Mutating a minibinder against a DUF3253 domain-containing protein

The target is a DUF3253 domain-containing protein from Pseudomonadota.

Target sequence: MIDSDPIDRISAAIMDYLAIRPQAADSLEGIHHWWINWAGQEAPLEMTQLALESLAAKGQLQVRLLAGREIWSRAPAKQG

Starting binder sequence: NNIKYNPEGFKKRLELFREDVKELKKEFKEYLEKREDLSEKEIEELMEFFENYIEMLEDEGILVDEESIREIFLEILESN

In silico complex, binder last:
Amino acid sequence: MIDSDPIDRISAAIMDYLAIRPQAADSLEGIHHWWINWAGQEAPLEMTQLALESLAAKGQLQVRLLAGREIWSRAPAKQG
Amino acid sequence: NNIKYNPEGFKKRLELFREDVKELKKEFKEYLEKREDLSEKEIEELMEFFENYIEMLEDEGILVDEESIREIFLEILESN
Repeated sequence: MIDSDPIDRISAAIMDYLAIRPQAADSLEGIHHWWINWAGQEAPLEMTQLALESLAAKGQLQVRLLAGREIWSRAPAKQG
Repeated sequence: NNIKYNPEGFKKRLELFREDVKELKKEFKEYLEKREDLSEKEIEELMEFFENYIEMLEDEGILVDEESIREIFLEILESN
């Protein structure tokens, strides 16, 4: 029901973090371990990746390459 | 009780990033000094480039793990 979809909860946690720290950028692993308080219910890393991909598909996040690694951050304002 | 954003995450992540950079700077300089194909001037220039790059990342809010910092150093070496 409301708390049954971990991808939605992970996505919300990521966007809540960025609401406080709009400039934050990190790898999948950094976001998984440091942006999210798991409250003893840590999901597999793959779940966080699915949340990041979903947020990027919605235009809320962007991914950039830094030294061959994907770095996730808040999406820029839309350009025409 | 629920998965939420981590309010202490950025501060802790920044502390870890700064500690990683401090330790890796020593390691990278020692590595460069052991190489027989680099002058003292070249070593200083490489370390300065690395330090400026890391400072730029921190100013942009990009806090990455140790592995990423190592890859950045390797790319700097390959570019120079």

All structures and outcomes here come from a prediction model rather than from measurement, and real binding may differ.

If glutamate 67 in the binder's third helix is mutated to leucine, the baseline, initially the starting design, is predicted to be matched as a binder. Glu67 packs against target Arg69 and forms a salt bridge with it, whereas leucine makes no lasting contact. That charge pair seems dispensable, but removing it gains nothing, so glutamate stays.

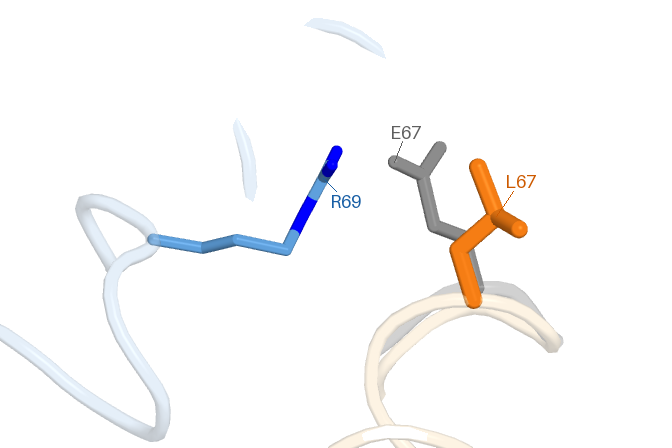
Glutamate 67 to leucine beside target Arg69, with the old side chain gray, the new one orange and the target blue. Only one of the repeated predictions is pictured each time, with dashes for its possible hydrogen bonds; the discussion ignores those that don't recur across predictions.

When glycine 9 to phenylalanine is introduced in the first helix, the predicted complex is far weaker. Gly9 only grazes target Tyr17 and Trp34, and with phenylalanine the binder has no reliable placement. Glycine has no side chain, so it may allow a close approach that a ring obstructs.

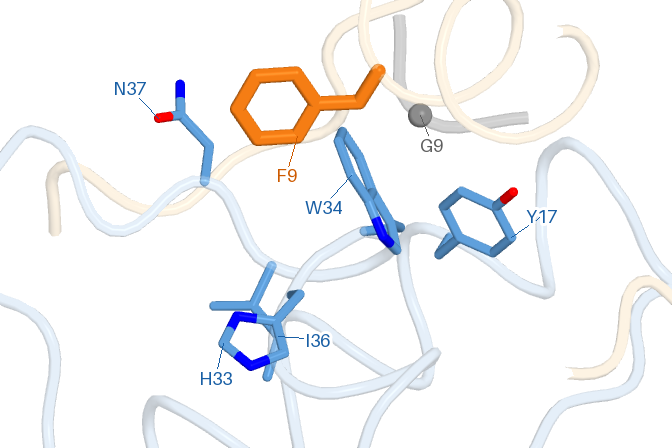
Glycine 9 to phenylalanine, with target Tyr17, His33 and Trp34.

For the phenylalanine 10 to isoleucine design, predicted affinity declines. In the first helix, Phe10 rests against target Tyr17 and Arg21, and its backbone hydrogen-bonds to Tyr17. Isoleucine keeps the packing but loses that bond, while binder Ile72 leaves target Leu66. A flat ring probably fits here better than a branched chain.

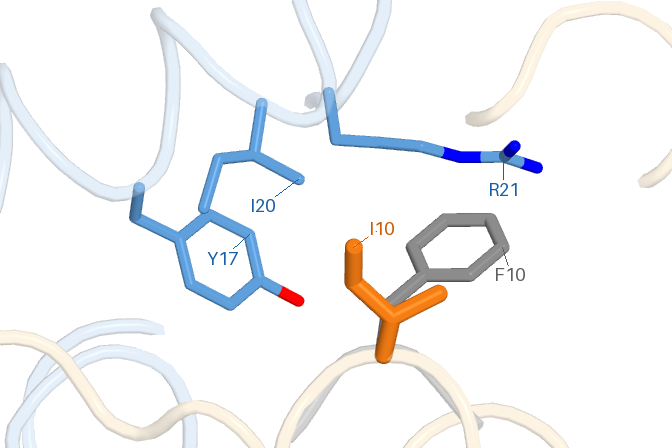
Phenylalanine 10 to isoleucine, with target Tyr17, Ile20 and Arg21.

Next to be assessed is a design combining lysine 4 to leucine, leucine 63 to tyrosine and glutamate 71 to tyrosine, and its modelled binding is much weaker than the baseline's. Leu4 keeps its loop's backbone hydrogen bond to target Asn37, and Tyr71, in the third helix, gains packing on target Ala67 and Arg69. However, binder loop positions 61 and 63 lose their backbone bonds to target Ala25, and binder Ser68 and Ile72 also lose their contacts. The disrupted loop is a plausible cause, though no single mutation can be blamed.

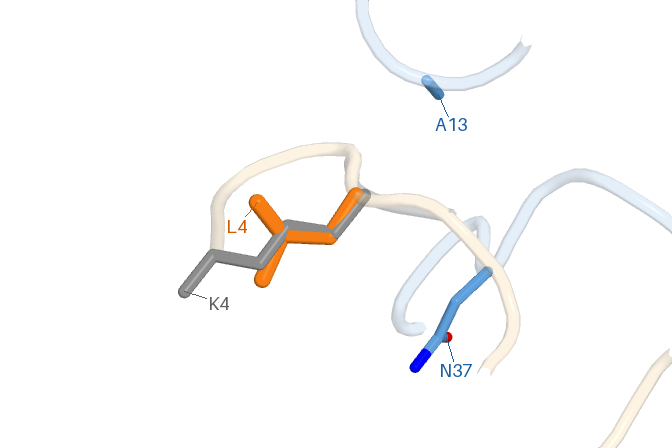
Lysine 4 to leucine, with target Ala13 and Asn37.

The design with glycine 9 to alanine, phenylalanine 10 to tyrosine and glutamate 75 to aspartate is expected to be a far weaker binder than the baseline. Originally, positions 9 and 10 lie by target Tyr17, and Glu75 in the third helix brushes target Ala67. Each change is chemically modest, yet together they leave no dependable binding arrangement. Crowding near Tyr17 is one possible explanation.

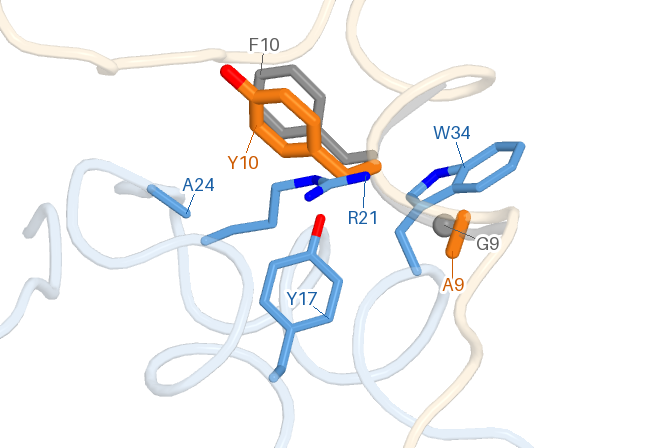
Phenylalanine 10 to tyrosine and glycine 9 to alanine, with target Tyr17, Arg21 and Trp34.

With tyrosine 5 to glutamate, leucine 16 to lysine and isoleucine 62 to valine, predicted affinity falls sharply. Tyr5, in the opening loop, lies across target Ala13, Asp16, Tyr17 and Ile20, while first-helix Leu16 meets target Trp34 and Ile62 meets target Ala25. The mutant docks differently, with Glu5 and Lys16 disengaged and Val62 just reaching target Arg21. Putting charges in place of hydrophobic contacts may have dislodged it.

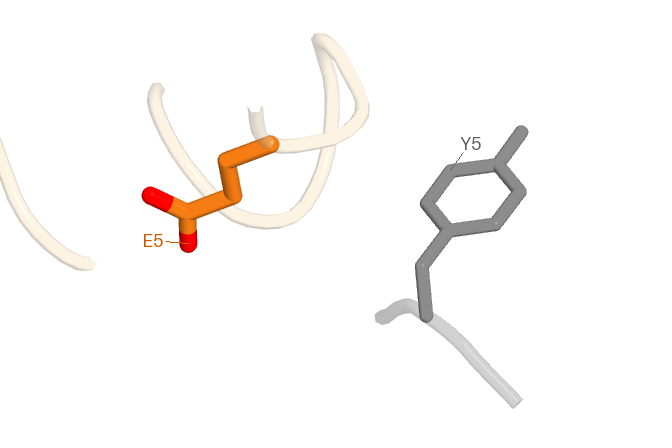
Tyrosine 5 to glutamate, with the old binder laid onto the new pose and no target residue near enough to draw.

If aspartate 65 becomes tryptophan, the baseline is predicted to remain by far the better binder. This loop aspartate forms a salt bridge with target Arg69, whereas tryptophan only skims target Trp34. Tyr53 and Leu57 of the binder's second helix also come away from target Leu66, suggesting that the bulky ring disturbs the surrounding fit.

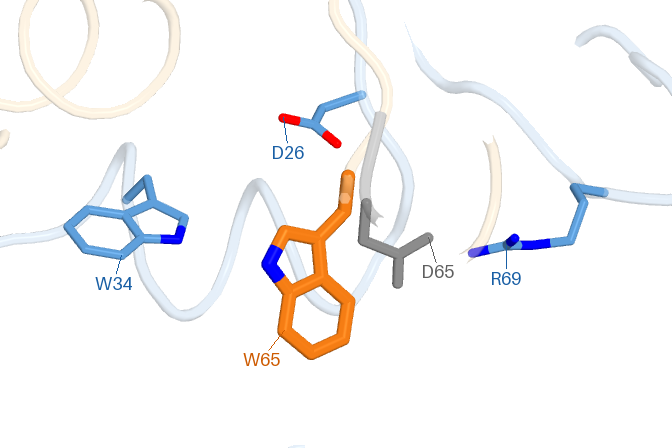
Aspartate 65 to tryptophan, with target Asp26, Trp34 and Arg69.

When phenylalanine 10 to aspartate is introduced, the modelled complex is much weaker. Aspartate keeps the backbone bond to target Tyr17 and adds a salt bridge to target Arg21, but no longer packs on Tyr17. As with isoleucine, the ring seems to be missed, and a new charge pair does not make up for it.

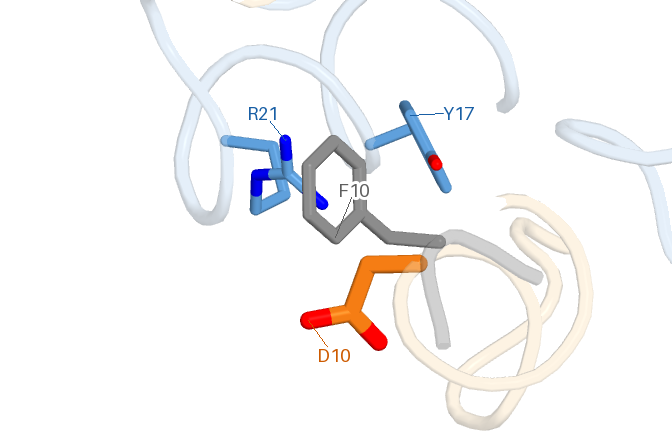
Phenylalanine 10 to aspartate, with target Tyr17 and Arg21.

For the arginine 13 to glutamine design, computed affinity declines. This first-helix residue still lies against target Trp34, but its salt bridge to target Asp26 becomes a hydrogen bond. Binder Glu60 gains a salt bridge to target Arg64, yet the backbone bonds to target Ala25 and the contact of binder Ile72 with target Leu66 disappear. Arginine's charge and reach may keep the neighboring loop seated.

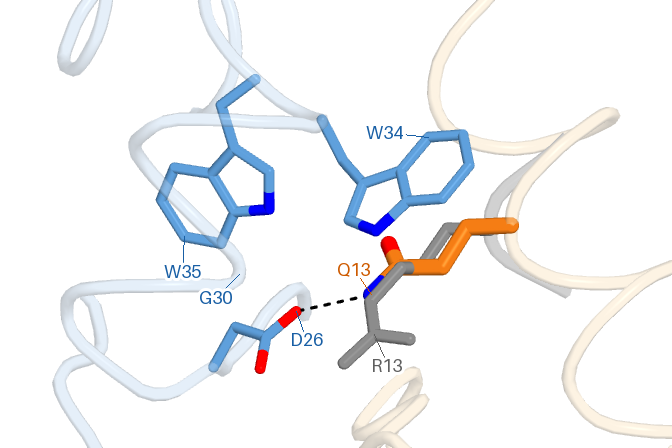
Arginine 13 to glutamine, with target Asp26, Trp34 and Trp35.

Glutamate 60 to lysine, in the second helix, is the mutation assessed here, and predicted binding is on par with the baseline's. Either residue only grazes target Gln23, which may be why reversing the charge matters so little. Binder Glu71 gains packing on target Ala67 without evident benefit, and the baseline stands.

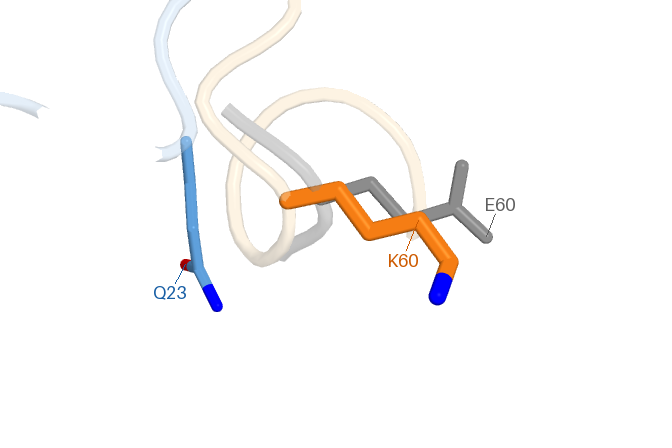
Glutamate 60 to lysine, beside target Gln23.

The tyrosine 5 to valine design is predicted to bind about as well as the baseline. Valine still meets target Asp16 and Tyr17 but falls short of Ala13 and Ile20, and binder Ser68 loses its hydrogen bond to target Arg69. A smaller hydrophobic side chain apparently suffices, though tyrosine is kept.

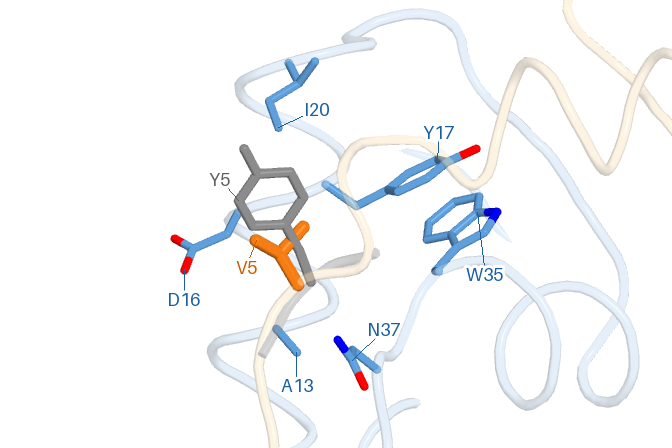
Tyrosine 5 to valine, with target Ala13, Asp16, Tyr17 and Ile20.

With lysine 12 to methionine in the first helix, expected affinity matches the baseline's. Both side chains lie against target Trp34, so the contact probably depends on lysine's hydrocarbon stretch more than its charge.

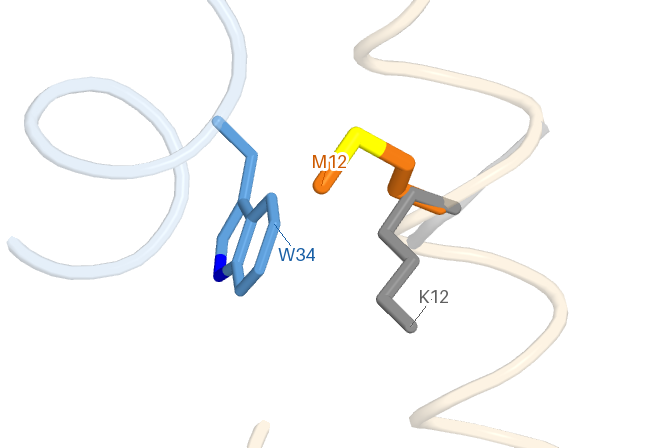
Lysine 12 to methionine, beside target Trp34.

If lysine 12 changes to arginine instead, the baseline is again matched in predicted binding. Arginine also rests on target Trp34, and binder Ser68 loses its bond to target Arg69 at no apparent cost. Long, flexible side chains seem interchangeable here, and lysine stays.

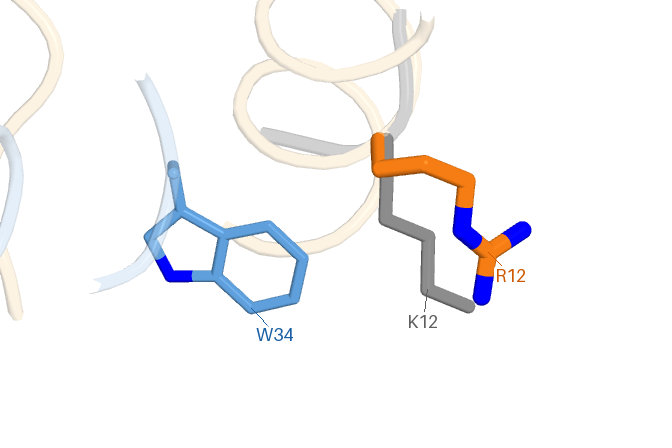
Lysine 12 to arginine, beside target Trp34.

When glycine 61 to glutamate is introduced, the predicted complex is tighter. Gly61, in the loop after the second helix, offers only a backbone hydrogen bond to target Ala25. Glutamate preserves it, packs on target Gln23 and forms a salt bridge with target Arg21. The gain likely comes from adding a complementary charge without sacrificing an existing contact. This design becomes the baseline.

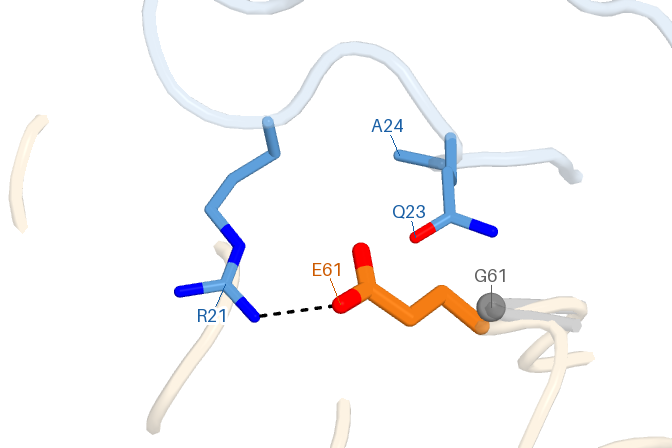
Glycine 61 to glutamate, with target Arg21, Gln23 and Ala24.

For the isoleucine 62 to threonine design, predicted affinity improves. Threonine is branched like isoleucine and still packs on target Ala25, while its hydroxyl allows a hydrogen bond to target Arg64. This seems to outweigh the loss of the bonds from binder Asp65 and Ser68 to target Arg69. Thr62 joins Glu61 in the baseline.

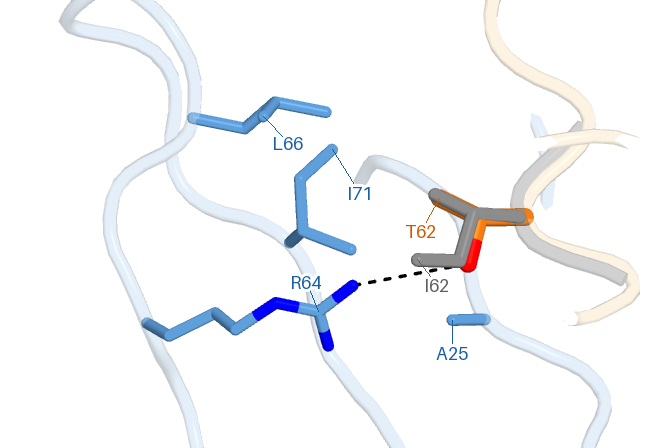
Isoleucine 62 to threonine, with target Ala25, Arg64 and Leu66.

Tyrosine 5 to lysine is assessed next, and its computed binding is far weaker than the baseline's. Tyrosine covers target Ala13, Asp16, Tyr17 and Ile20, but with lysine the binder finds no convincing position. Since valine is tolerated, this largely hydrophobic patch probably objects to the charge more than to losing the ring.

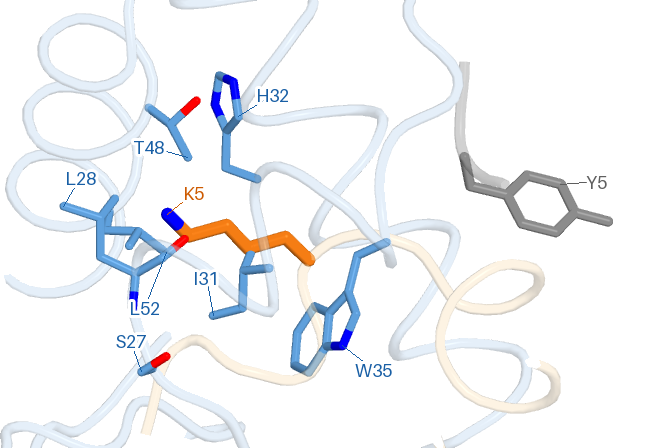
Tyrosine 5 to lysine, with the variant laid onto the earlier design's pose and target Leu28, Ile31, His32 and Trp35 drawn.

The design with tyrosine 5 to phenylalanine, leucine 16 to tyrosine and glutamate 61 to tyrosine is predicted to be a much weaker binder than the baseline. Phe5 retains tyrosine's contacts, and Tyr16 still meets target Trp34. Tyr61 keeps its contacts with target Gln23 and Ala25 but cannot form the salt bridge to Arg21, and binder Ile72 leaves target Leu66. These losses may contribute, but they do not clearly explain so large a drop.

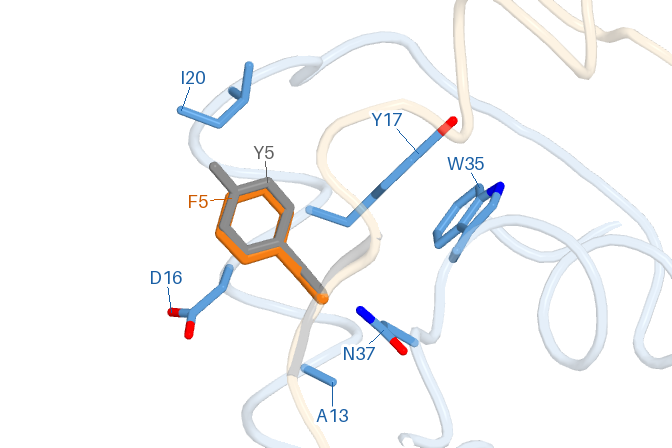
Tyrosine 5 to phenylalanine, with target Ala13, Asp16, Tyr17 and Ile20.

With asparagine 1 to serine, serine 68 to asparagine and glutamate 71 to alanine, predicted affinity rises above the baseline's. In the third helix, Ser68 only brushes target Arg69, whereas asparagine packs against it and hydrogen-bonds to the backbone of target Leu66. Ser1 makes a faint new contact with target Gln41, and Ala71 keeps a faint one with target Ala67 but no longer reaches Arg69. The asparagine amide is a plausible contributor, but its effect is not isolated. All three mutations carry forward.

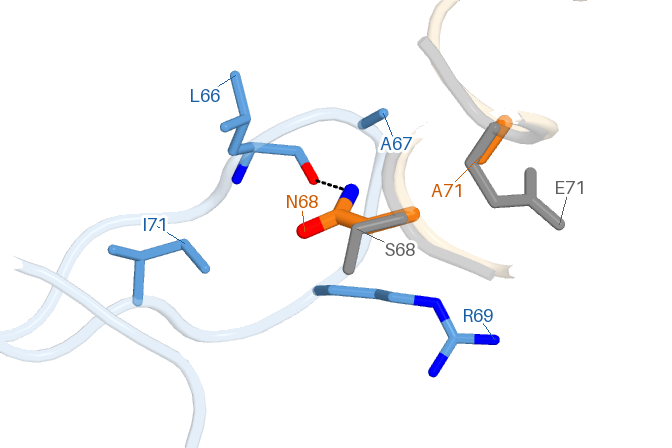
Serine 68 to asparagine and glutamate 71 to alanine, with target Leu66, Ala67 and Arg69.

If tyrosine 5 to lysine, valine 64 to alanine and glutamate 75 to proline go ahead together, the baseline is expected to be much the better binder. Before mutation, loop residue Val64 lightly touches target Asp26, Leu66 and Ile71, and Glu75 packs on target Ala67. Afterwards, no trustworthy complex emerges. Lys5 has that effect alone, so the result says little about the other mutations, although proline tends to disrupt helices.

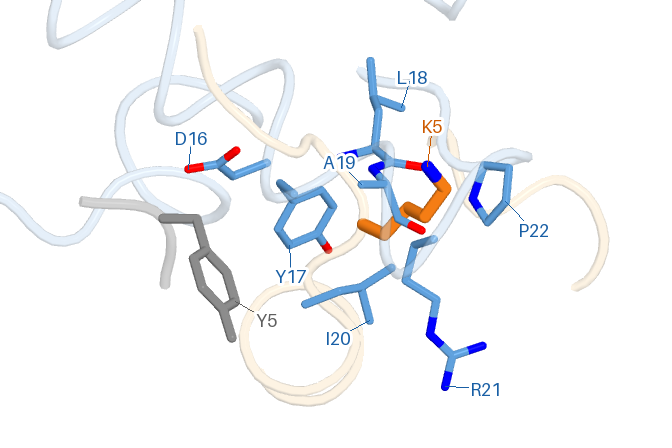
Tyrosine 5 to lysine, with the variant laid onto the earlier design's pose and target Asp16, Tyr17, Ile20 and Arg21 drawn.

The best design overall carries Ser1, Glu61, Thr62, Asn68 and Ala71. It has a confidently modelled interface and is predicted to bind far better than the starting design.

Final binder sequence: SNIKYNPEGFKKRLELFREDVKELKKEFKEYLEKREDLSEKEIEELMEFFENYIEMLEDEETLVDEENIRAIFLEILESN

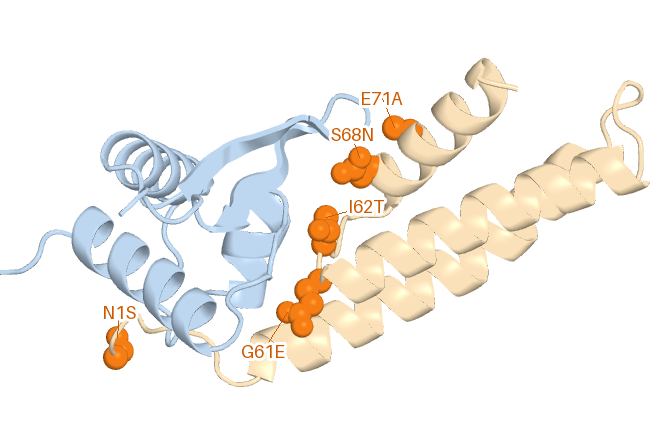
The final complex, with the target pale blue, the binder pale orange and the side chains that differ from the start as orange spheres.

Against this target, the predictions favor an uncharged, hydrophobic side chain at binder position 5, glycine at 9 and phenylalanine at 10, all near target Tyr17. Around target Trp34, they favor a long side chain at binder position 12, leucine at 16 and arginine at 13, which also pairs with target Asp26. Backbone hydrogen bonds join binder positions 4 and 6 to target residues 34 to 37, and binder positions 61 and 63 to target Ala25, while binder Tyr53, Leu57 and Ile72 cover target Leu66.

The predicted gains come with polar groups added around this framework: glutamate at binder position 61 for target Arg21, threonine at 62 for target Arg64 and, less certainly, asparagine at 68 for the target's Leu66 backbone. Binder positions 60 and 67 appear tolerant. The predictions argue against charge at 5, bulky rings at 9 or 65, giving up the ring at 10 or the charge at 13, and changes that pull the binder's loop away from target Ala25.